The starting design was a 65-residue minibinder against a bacterial pyridoxamine 5'-phosphate oxidase family protein. All structures and binding outcomes here were predicted from modeled complexes, and none was measured.

Target: MLTDEVLQYIDRSVLCWLATVDGSGAPNVSPKEVFCAYGVSTVLVANIASPQSDRNLRGNPQVCLSFVDVFVQKGYKLKGTAEVVRPGDRRYPDLEAPLLSLTQGMFPIHSIFVVQVQTVEPIVAPSYRLKPGTTEATQIAGAMQTYGVQQSADQPQ

Starting design: GFVRIRIDGRDYLFEPTSGALLPASARDPNRARMLQNILLEAYSDPDADPELVAEYRRMLAEALR

A model of the two together, with the target as the first chain:
């Protein structure tokens, strides 16, 4: 079940990280730019340039997707199974449409990974548990200082 | 979204959630960000199609011009 907070992390993230395994159990982690929530427990991930992720999932459907906000220092790991859906499957147009809208159709999608989420595990910086007074605002302020950034008046959208 | 940062006296557009870093003068920053991220996906996969990579590199150069 994808809660509203998890949905916010999926929507806000420009990248997530997809873990898959090969036939020997060796892990691979691939960044993914094009993804969206789909219904109450599913995440769609576009495969644009990841033949290894595609190959791994055809042999072993186990996956983990991670979403992290490095300023807030929180996120989520979403674990479950993925099905690889290809053009020609009757479901493909309905699965493809929300992914294409994210890229305005600029990038051909090779296949779609349909991730059924079975567990959701938070990623939380230890200071949220260990240091009284820690808030998202304090973590953002600290991260801005660490990374040498400040909010721009001309922020692109 | 992008925030503006300064590194060694130069301004850049930085997107914290993806790690994307673009020149502040980028002509089409949202397109450039998408291309950088797709190229990151491709570079992480040794079997990625080199012709696709080359095409997206050309498109990125155009978006940054």
């Amino acid at each position: 079940m994808l809660t509203d907070e998890v949905l916010q992390y999926i929507d806000r993230s420009v990248l997530c990280w997809l873990a898959t395994v090969d036939g020997s159990g060796a892990p691979n982690v691939s960044p993914k730019e094009v993804f969206c929530a789909y219904g109450v427990s599913t995440v769609l991930v576009a495969n644009i340039a990841s033949p290894q992720s595609d190959r791994n999932l055809r042999g072993n459907p186990q996956v983990c997707l991670s979403f992290v906000d490095v300023f807030v220092q929180k996120g989520y790991k979403l674990k479950g199974t993925a099905e690889v859906v290809r053009p020609g499957d009757r479901r493909y147009p309905d699965l493809e449409a929300p992914l294409l809208s994210l890229t305005q159709g600029m990038f051909p999608i090779h296949s779609i990974f349909v991730v059924q989420v079975q567990t959701v595990e938070p990623i939380v910086a230890p200071s949220y548990r260990l240091k009284p007074g820690t808030t998202e605002a304090t973590q953002i302020a600290g991260a801005m200082q660490t990374y040498g950034v400040q909010q721009s008046a001309d922020q692109p959208q | 979204g992008f925030v503006r940062i300064r590194i060694d006296g130069r301004d850049y557009l930085f997107e914290p959630t993806s790690g994307a870093l673009l020149p502040a003068s980028a002509r089409d920053p949202n397109r450039a960000r998408m291309l950088q991220n797709i190229l990151l996906e491709a570079y992480s996969d040794p079997d990625a199609d080199p012709e696709l990579v080359a095409e997206y590199r050309r498109m990125l150069a155009e978006a940054l011009r």

The binder's first helix made most of the contacts. Its M34, L35 and I38 lay against target F107, joined by Y56 from the second helix. Binder E41 formed a salt bridge with target K32 and hydrogen bonds to the target's I48–S50 loop, while binder D47 paired with target R55. The binder's strands and an adjoining loop touched target V14 and V149.

## Step 1: V3D, T17D

V3D with T17D left predicted binding essentially unchanged. Both binder positions, in the first strand and a loop, had only grazed the target. D3 remained peripheral, and D17 brought a negative charge near target D69 at no evident net cost.

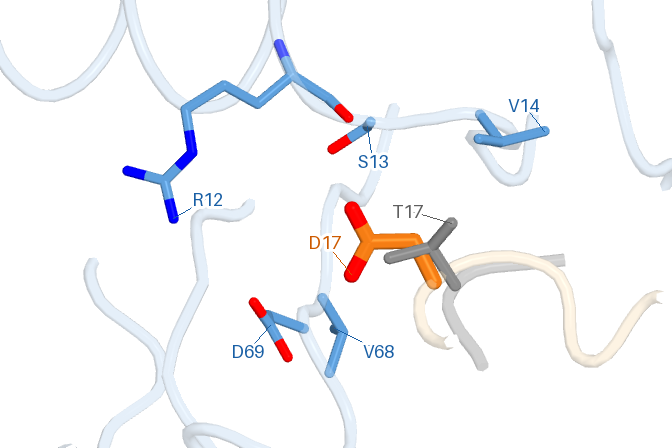
T17D near target R12, S13, V14 and D69, with the old side chain in gray, the new one in orange and target residues in blue. The close-ups each come from a single predicted structure, whose polar contacts are dashed; the text follows the consensus of the predictions, so the two can differ.

## Step 2: F2Y, S18A, R31Y, S44P

Per the model, binding after F2Y, S18A, R31Y and S44P fell far below that of the parent, the best design so far. Binder S18, R31 and S44 had rested on target V14, M106 and P31, respectively, but the variant could not be placed reliably. Proline may have disturbed the first helix, though no mutation was isolated.

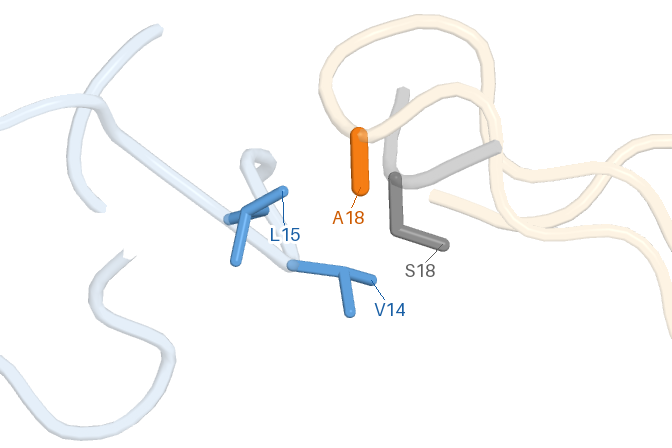
S18A beside target V14 and L15.

## Step 3: R31W, E41D

R31W with E41D amounted to a predicted loss for binding. The pair altered the first helix where it met target M106 and where it bonded to target K32 and I48–S50. The resulting pose was too uncertain to show what survived.

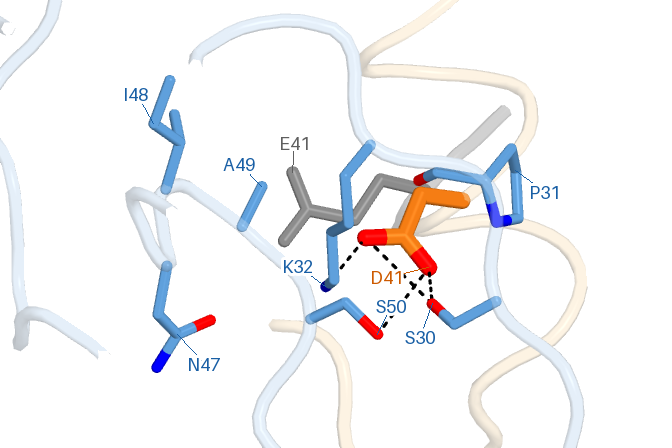
E41D with target K32, I48, A49 and S50.

## Step 4: P16L

Predicted affinity after P16L stood level with the parent's. Proline and leucine at this binder loop position both just brushed target F71, so the larger side chain found little extra surface.

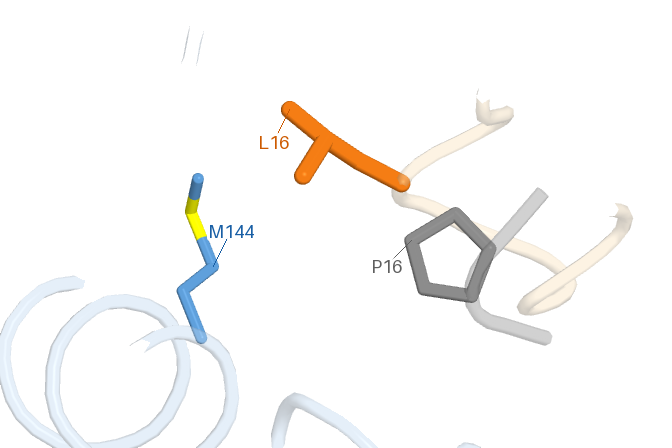
P16L near target M144, with the old binder laid onto the new pose.

## Step 5: I5V

The I5V mutation spared predicted affinity. Valine, one carbon smaller, still reached target V149 from the first strand. New contacts from binder R4 to target D154 and binder T17 to target S13 brought no clear benefit.

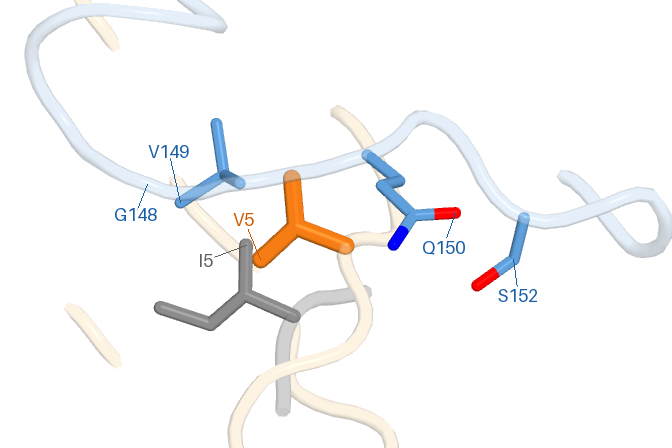
I5V beside target G148, V149 and Q150.

## Step 6: E41D

The E41D variant was predicted to underperform the parent, and its placement was uncertain. Aspartate keeps the charge but is one methylene shorter, so it probably could not reach from the helix to the target's I48–S50 loop as glutamate had. This mutation alone could account for the loss in step 3.

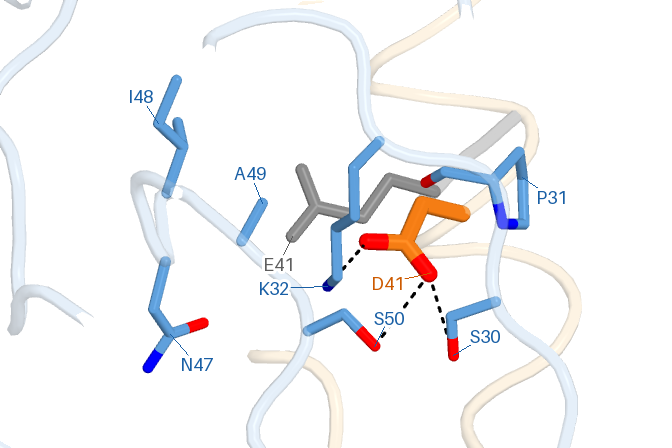
E41D facing target K32 and the I48–S50 loop.

## Step 7: V3F, T17Q

V3F with T17Q sent predicted binding upward. Binder V3 had hardly reached the target, whereas F3 nestled against target F71, M144, V149 and Q151. Binder Q17 made only glancing contacts, so the aromatic ring covering a largely hydrophobic patch was the likelier cause, although it was not tested alone. Both mutations were carried forward.

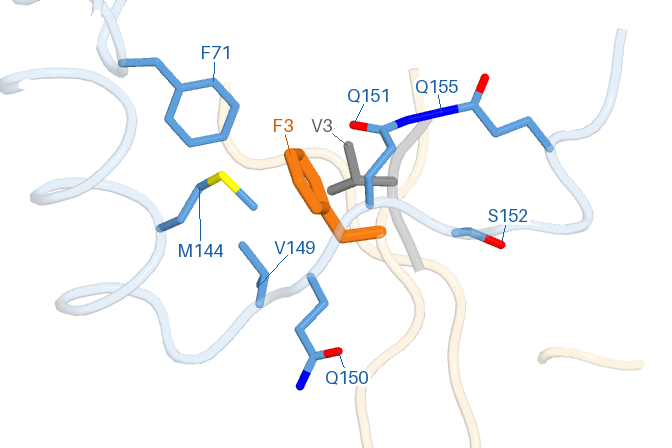
V3F among target F71, M144, V149 and Q151.

## Step 8: F2A, E41Y, A42Q, A48I

Modeled binding after F2A, E41Y, A42Q and A48I dropped far below the parent's. Binder Y41 lay against target P31, K32 and A49 but made none of glutamate's hydrogen bonds or its salt bridge. That loss plausibly outweighed the new contact between binder I48 and target A49. Binder positions 2 and 42 remained marginal.

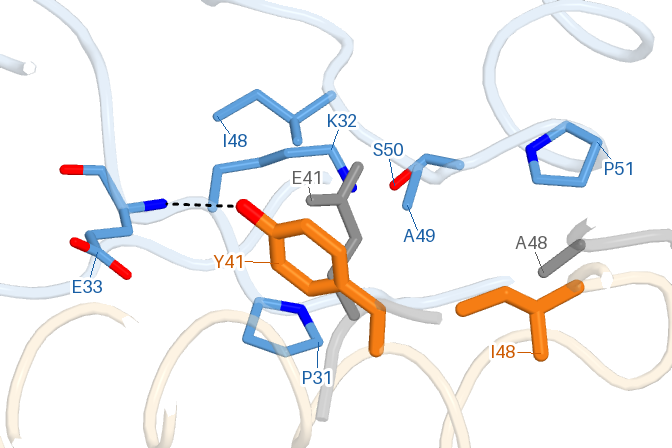
E41Y and A48I with target P31, K32, A49 and P51.

## Step 9: P29L, N30Q

P29L with N30Q made no real difference to expected binding. These binder positions, early in the first helix, had no lasting target contact before or after.

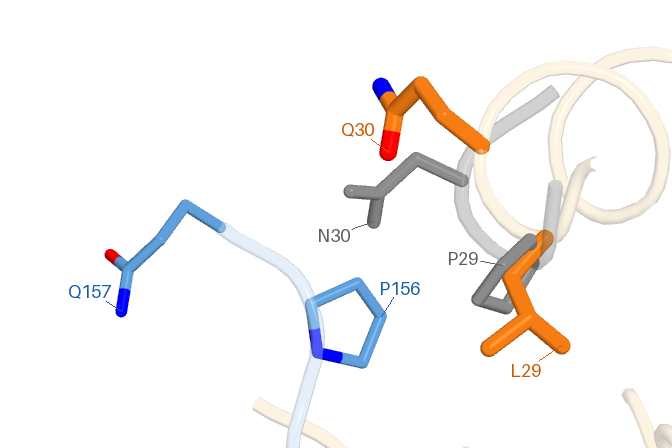
P29L and N30Q with target P156 and Q157.

## Step 10: D47K

Predicted affinity after D47K stood below the parent's. The binder's loop aspartate had touched target P51 and formed a salt bridge with target R55, while lysine only skimmed both. Binder E41 also lost its hydrogen bond to the target S50 side chain. Reversing the charge beside an arginine was the likely cause.

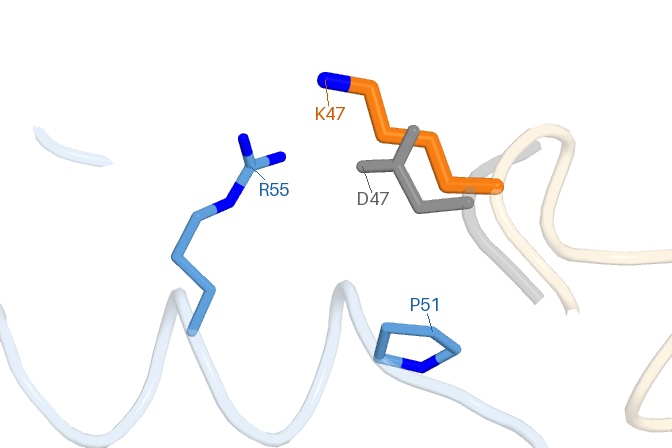
D47K beside target P51 and R55.

## Step 11: F3L, R33E, E41Q, Y56F

Together, F3L, R33E, E41Q and Y56F compromised predicted affinity. Binder L3 fell away from the hydrophobic patch F3 had covered. Binder Q41 kept the hydrogen bonds to the target backbone and added one to target E33, but lost the K32 salt bridge. Either could have contributed. Binder position 33 stayed peripheral, and F56 added contact with target I48.

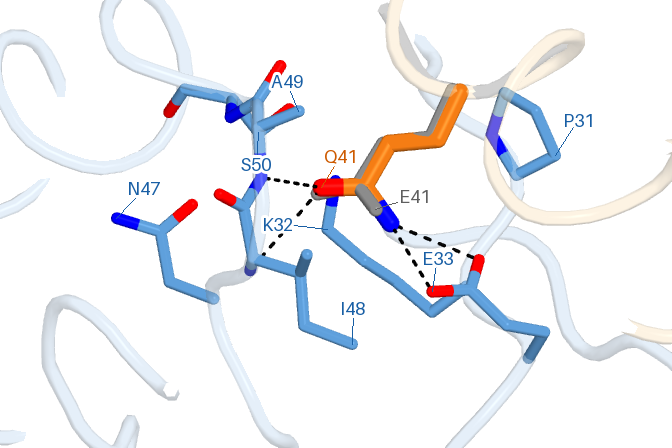
E41Q with target K32, E33 and I48–S50.

## Step 12: E15R, P16E, I38Y, L40K

The variant with E15R, P16E, I38Y and L40K was predicted to bind far more weakly than the parent. Binder E15, P16, I38 and L40 had all sat against nonpolar target side chains: V14, F71, I48 with F107, and P31, respectively. New charges or tyrosine's bulk may have fitted poorly, but no dependable pose emerged to check this.

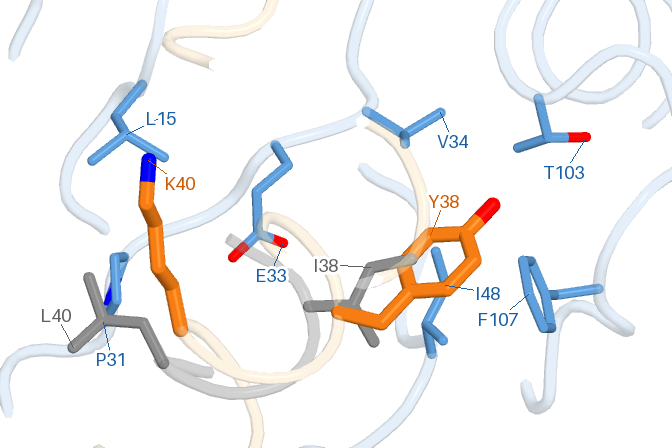
I38Y and L40K near target P31, E33, I48 and F107.

## Step 13: Q17L, M34E, I38T, D45S

Q17L, M34E, I38T and D45S drove predicted binding sharply downward. Binder M34 and I38 had covered target F107, and D45 had hydrogen-bonded to the target Q52 backbone. A carboxylate beside F107 could be costly, as could shortening D45, but the uncertain pose left the cause open.

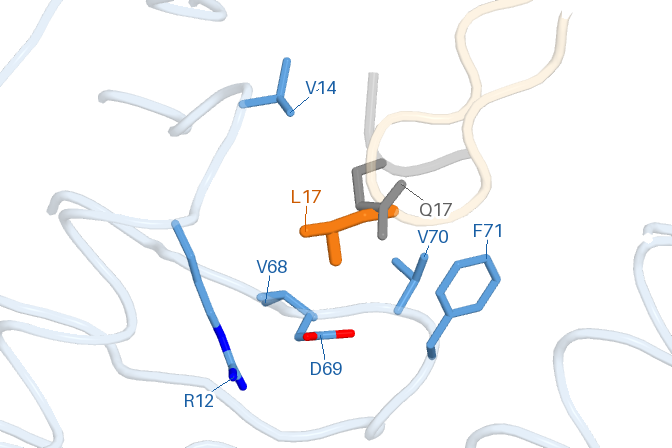
Q17L near target V14, D69, V70 and F71, with the variant laid onto the earlier design's pose.

## Step 14: P46G

Per the model, binding after P46G rose above the parent's. This binder loop position, just past the first helix, scarcely met the target either way. Its neighbors gained, however: D45 formed hydrogen bonds to target N28 and S30, and S44 settled against target S30. Glycine's flexibility probably let the helix end reseat. Binder E41 lost its salt bridge to target K32, suggesting that this pairing was not essential. P46G was kept.

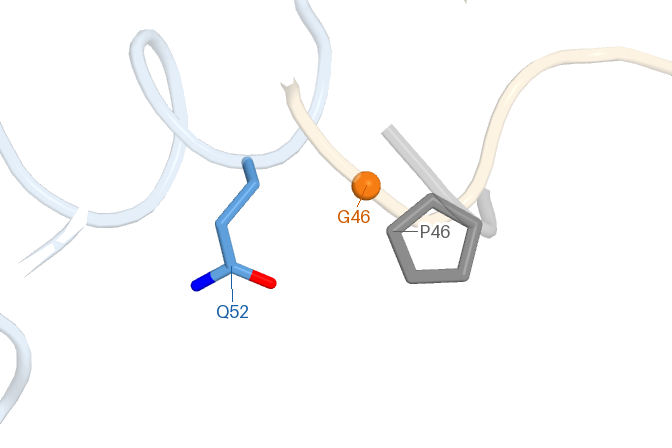
P46G beside target Q52.

## Step 15: S18Q, A48V, Y56R, M59S

S18Q, A48V, Y56R and M59S added up to a predicted loss for binding. Binder Q18 gave up serine's contact with target L15, and R56 and S59 withdrew from target F107. Binder V48 gained contact with target P51, apparently too little to compensate for the lost nonpolar packing.

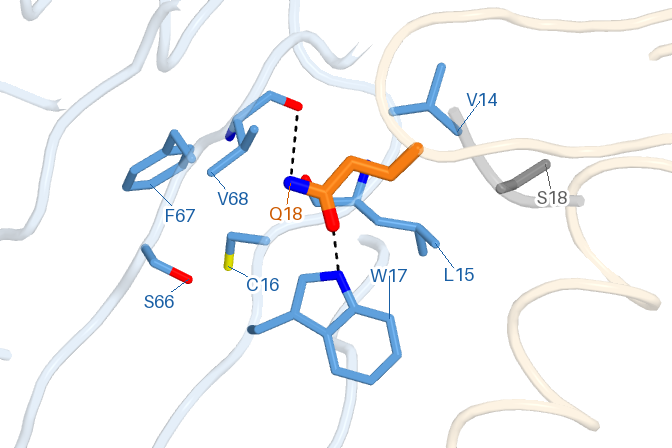
S18Q near target V14, L15 and V68.

## Step 16: I5T, D8G, I38A, Y56F

Predicted affinity after I5T, D8G, I38A and Y56F stood above the parent's. Binder A38 kept contact with target F107 and made a backbone hydrogen bond to target E33, while F56 reached target I48, which binder I38 had covered before. The smaller residue may have let the helix sit closer, though no mutation could be credited alone. Binder Q17 also gained hydrogen bonds to target D69 and the V70 backbone, while positions 5 and 8 made little or no contact. All four mutations were carried forward.

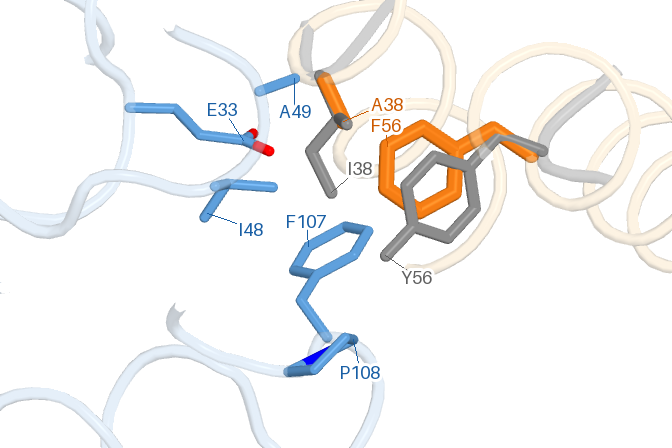
I38A and Y56F with target E33, I48 and F107.

## Step 17: N30L, M34F, N37L, G46D

The N30L, M34F, N37L and G46D mutations severely reduced predicted affinity. Binder F34 kept methionine's partners, L37 lost target L15, and L30 stayed clear of the target. The backbone hydrogen bonds from binder A38 to target E33 and binder Q17 to target V70 disappeared. A bulkier helix face or the loss of glycine's flexibility may have shifted the fit.

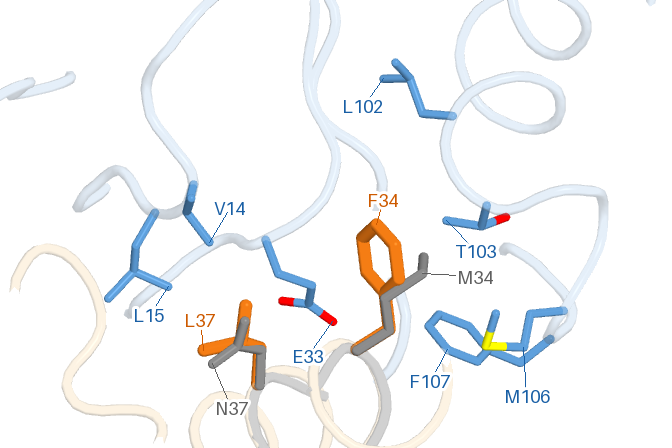
M34F and N37L with target L15, E33, T103, M106 and F107.

## Step 18: F2R, N30P, R31A, F56L

The variant with F2R, N30P, R31A and F56L was predicted to fall well short of the parent. Binder L56 lost target I48 and only grazed F107, and the binder's P16–Q17 loop loosened from target Y147, V70 and F71. These losses apparently outweighed new backbone hydrogen bonds from binder R2 to target S152 and Q155. Binder A31 still touched target M106, and P30 made no contact.

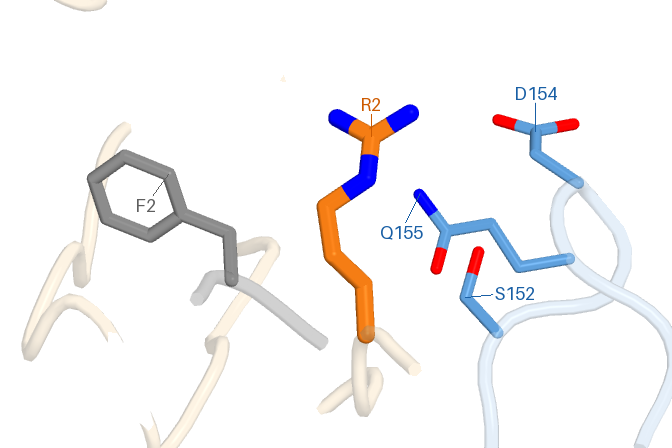
F2R near target S152, D154 and Q155, with the old binder laid onto the new pose.

## The final design

The best design came from step 16 and carried V3F, I5T, D8G, T17Q, I38A, P46G and Y56F. It was predicted to bind far better than the start, with a confidently modeled interface.

Final design: GFFRTRIGGRDYLFEPQSGALLPASARDPNRARMLQNALLEAYSDGDADPELVAEFRRMLAEALR

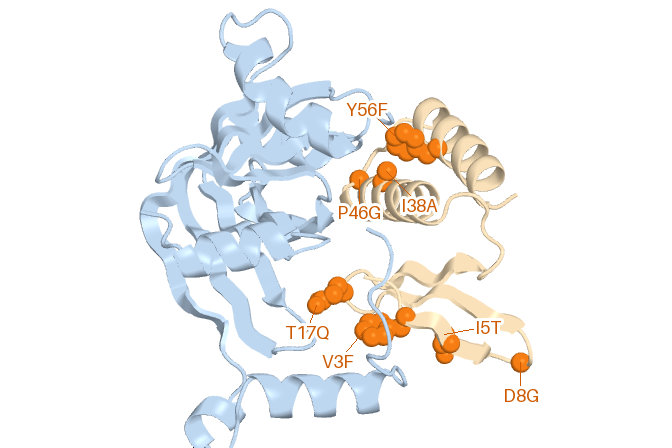
The whole final complex, with the target in pale blue, the binder in pale orange and side chains that differ from the start as orange spheres.

## What the target wants

The predictions favored covering two hydrophobic patches. Target F71, M144 and V149 suited an aromatic residue at binder position 3. Target I48, M106 and F107 suited binder M34, L35 and F56, with alanine sufficient at position 38 in that combination.

On the polar side, they favored full-length glutamate at binder position 41, hydrogen-bonded to target I48–S50, and aspartate at 47, opposite target R55. Glycine at 46 appeared to help binder D45, which ended up bonded to target N28, S30, K32, Q52 and S53. Glutamine at binder position 17 fitted target D69 and V70.

The clearest changes to avoid were shortening binder E41 and reversing the charge of D47. Less certainly, since they came only in combinations, the predictions disfavored tyrosine or glutamine at binder position 41, leucine at 3 or 56, proline at 44, and charged side chains at 34 or 56 facing target F107.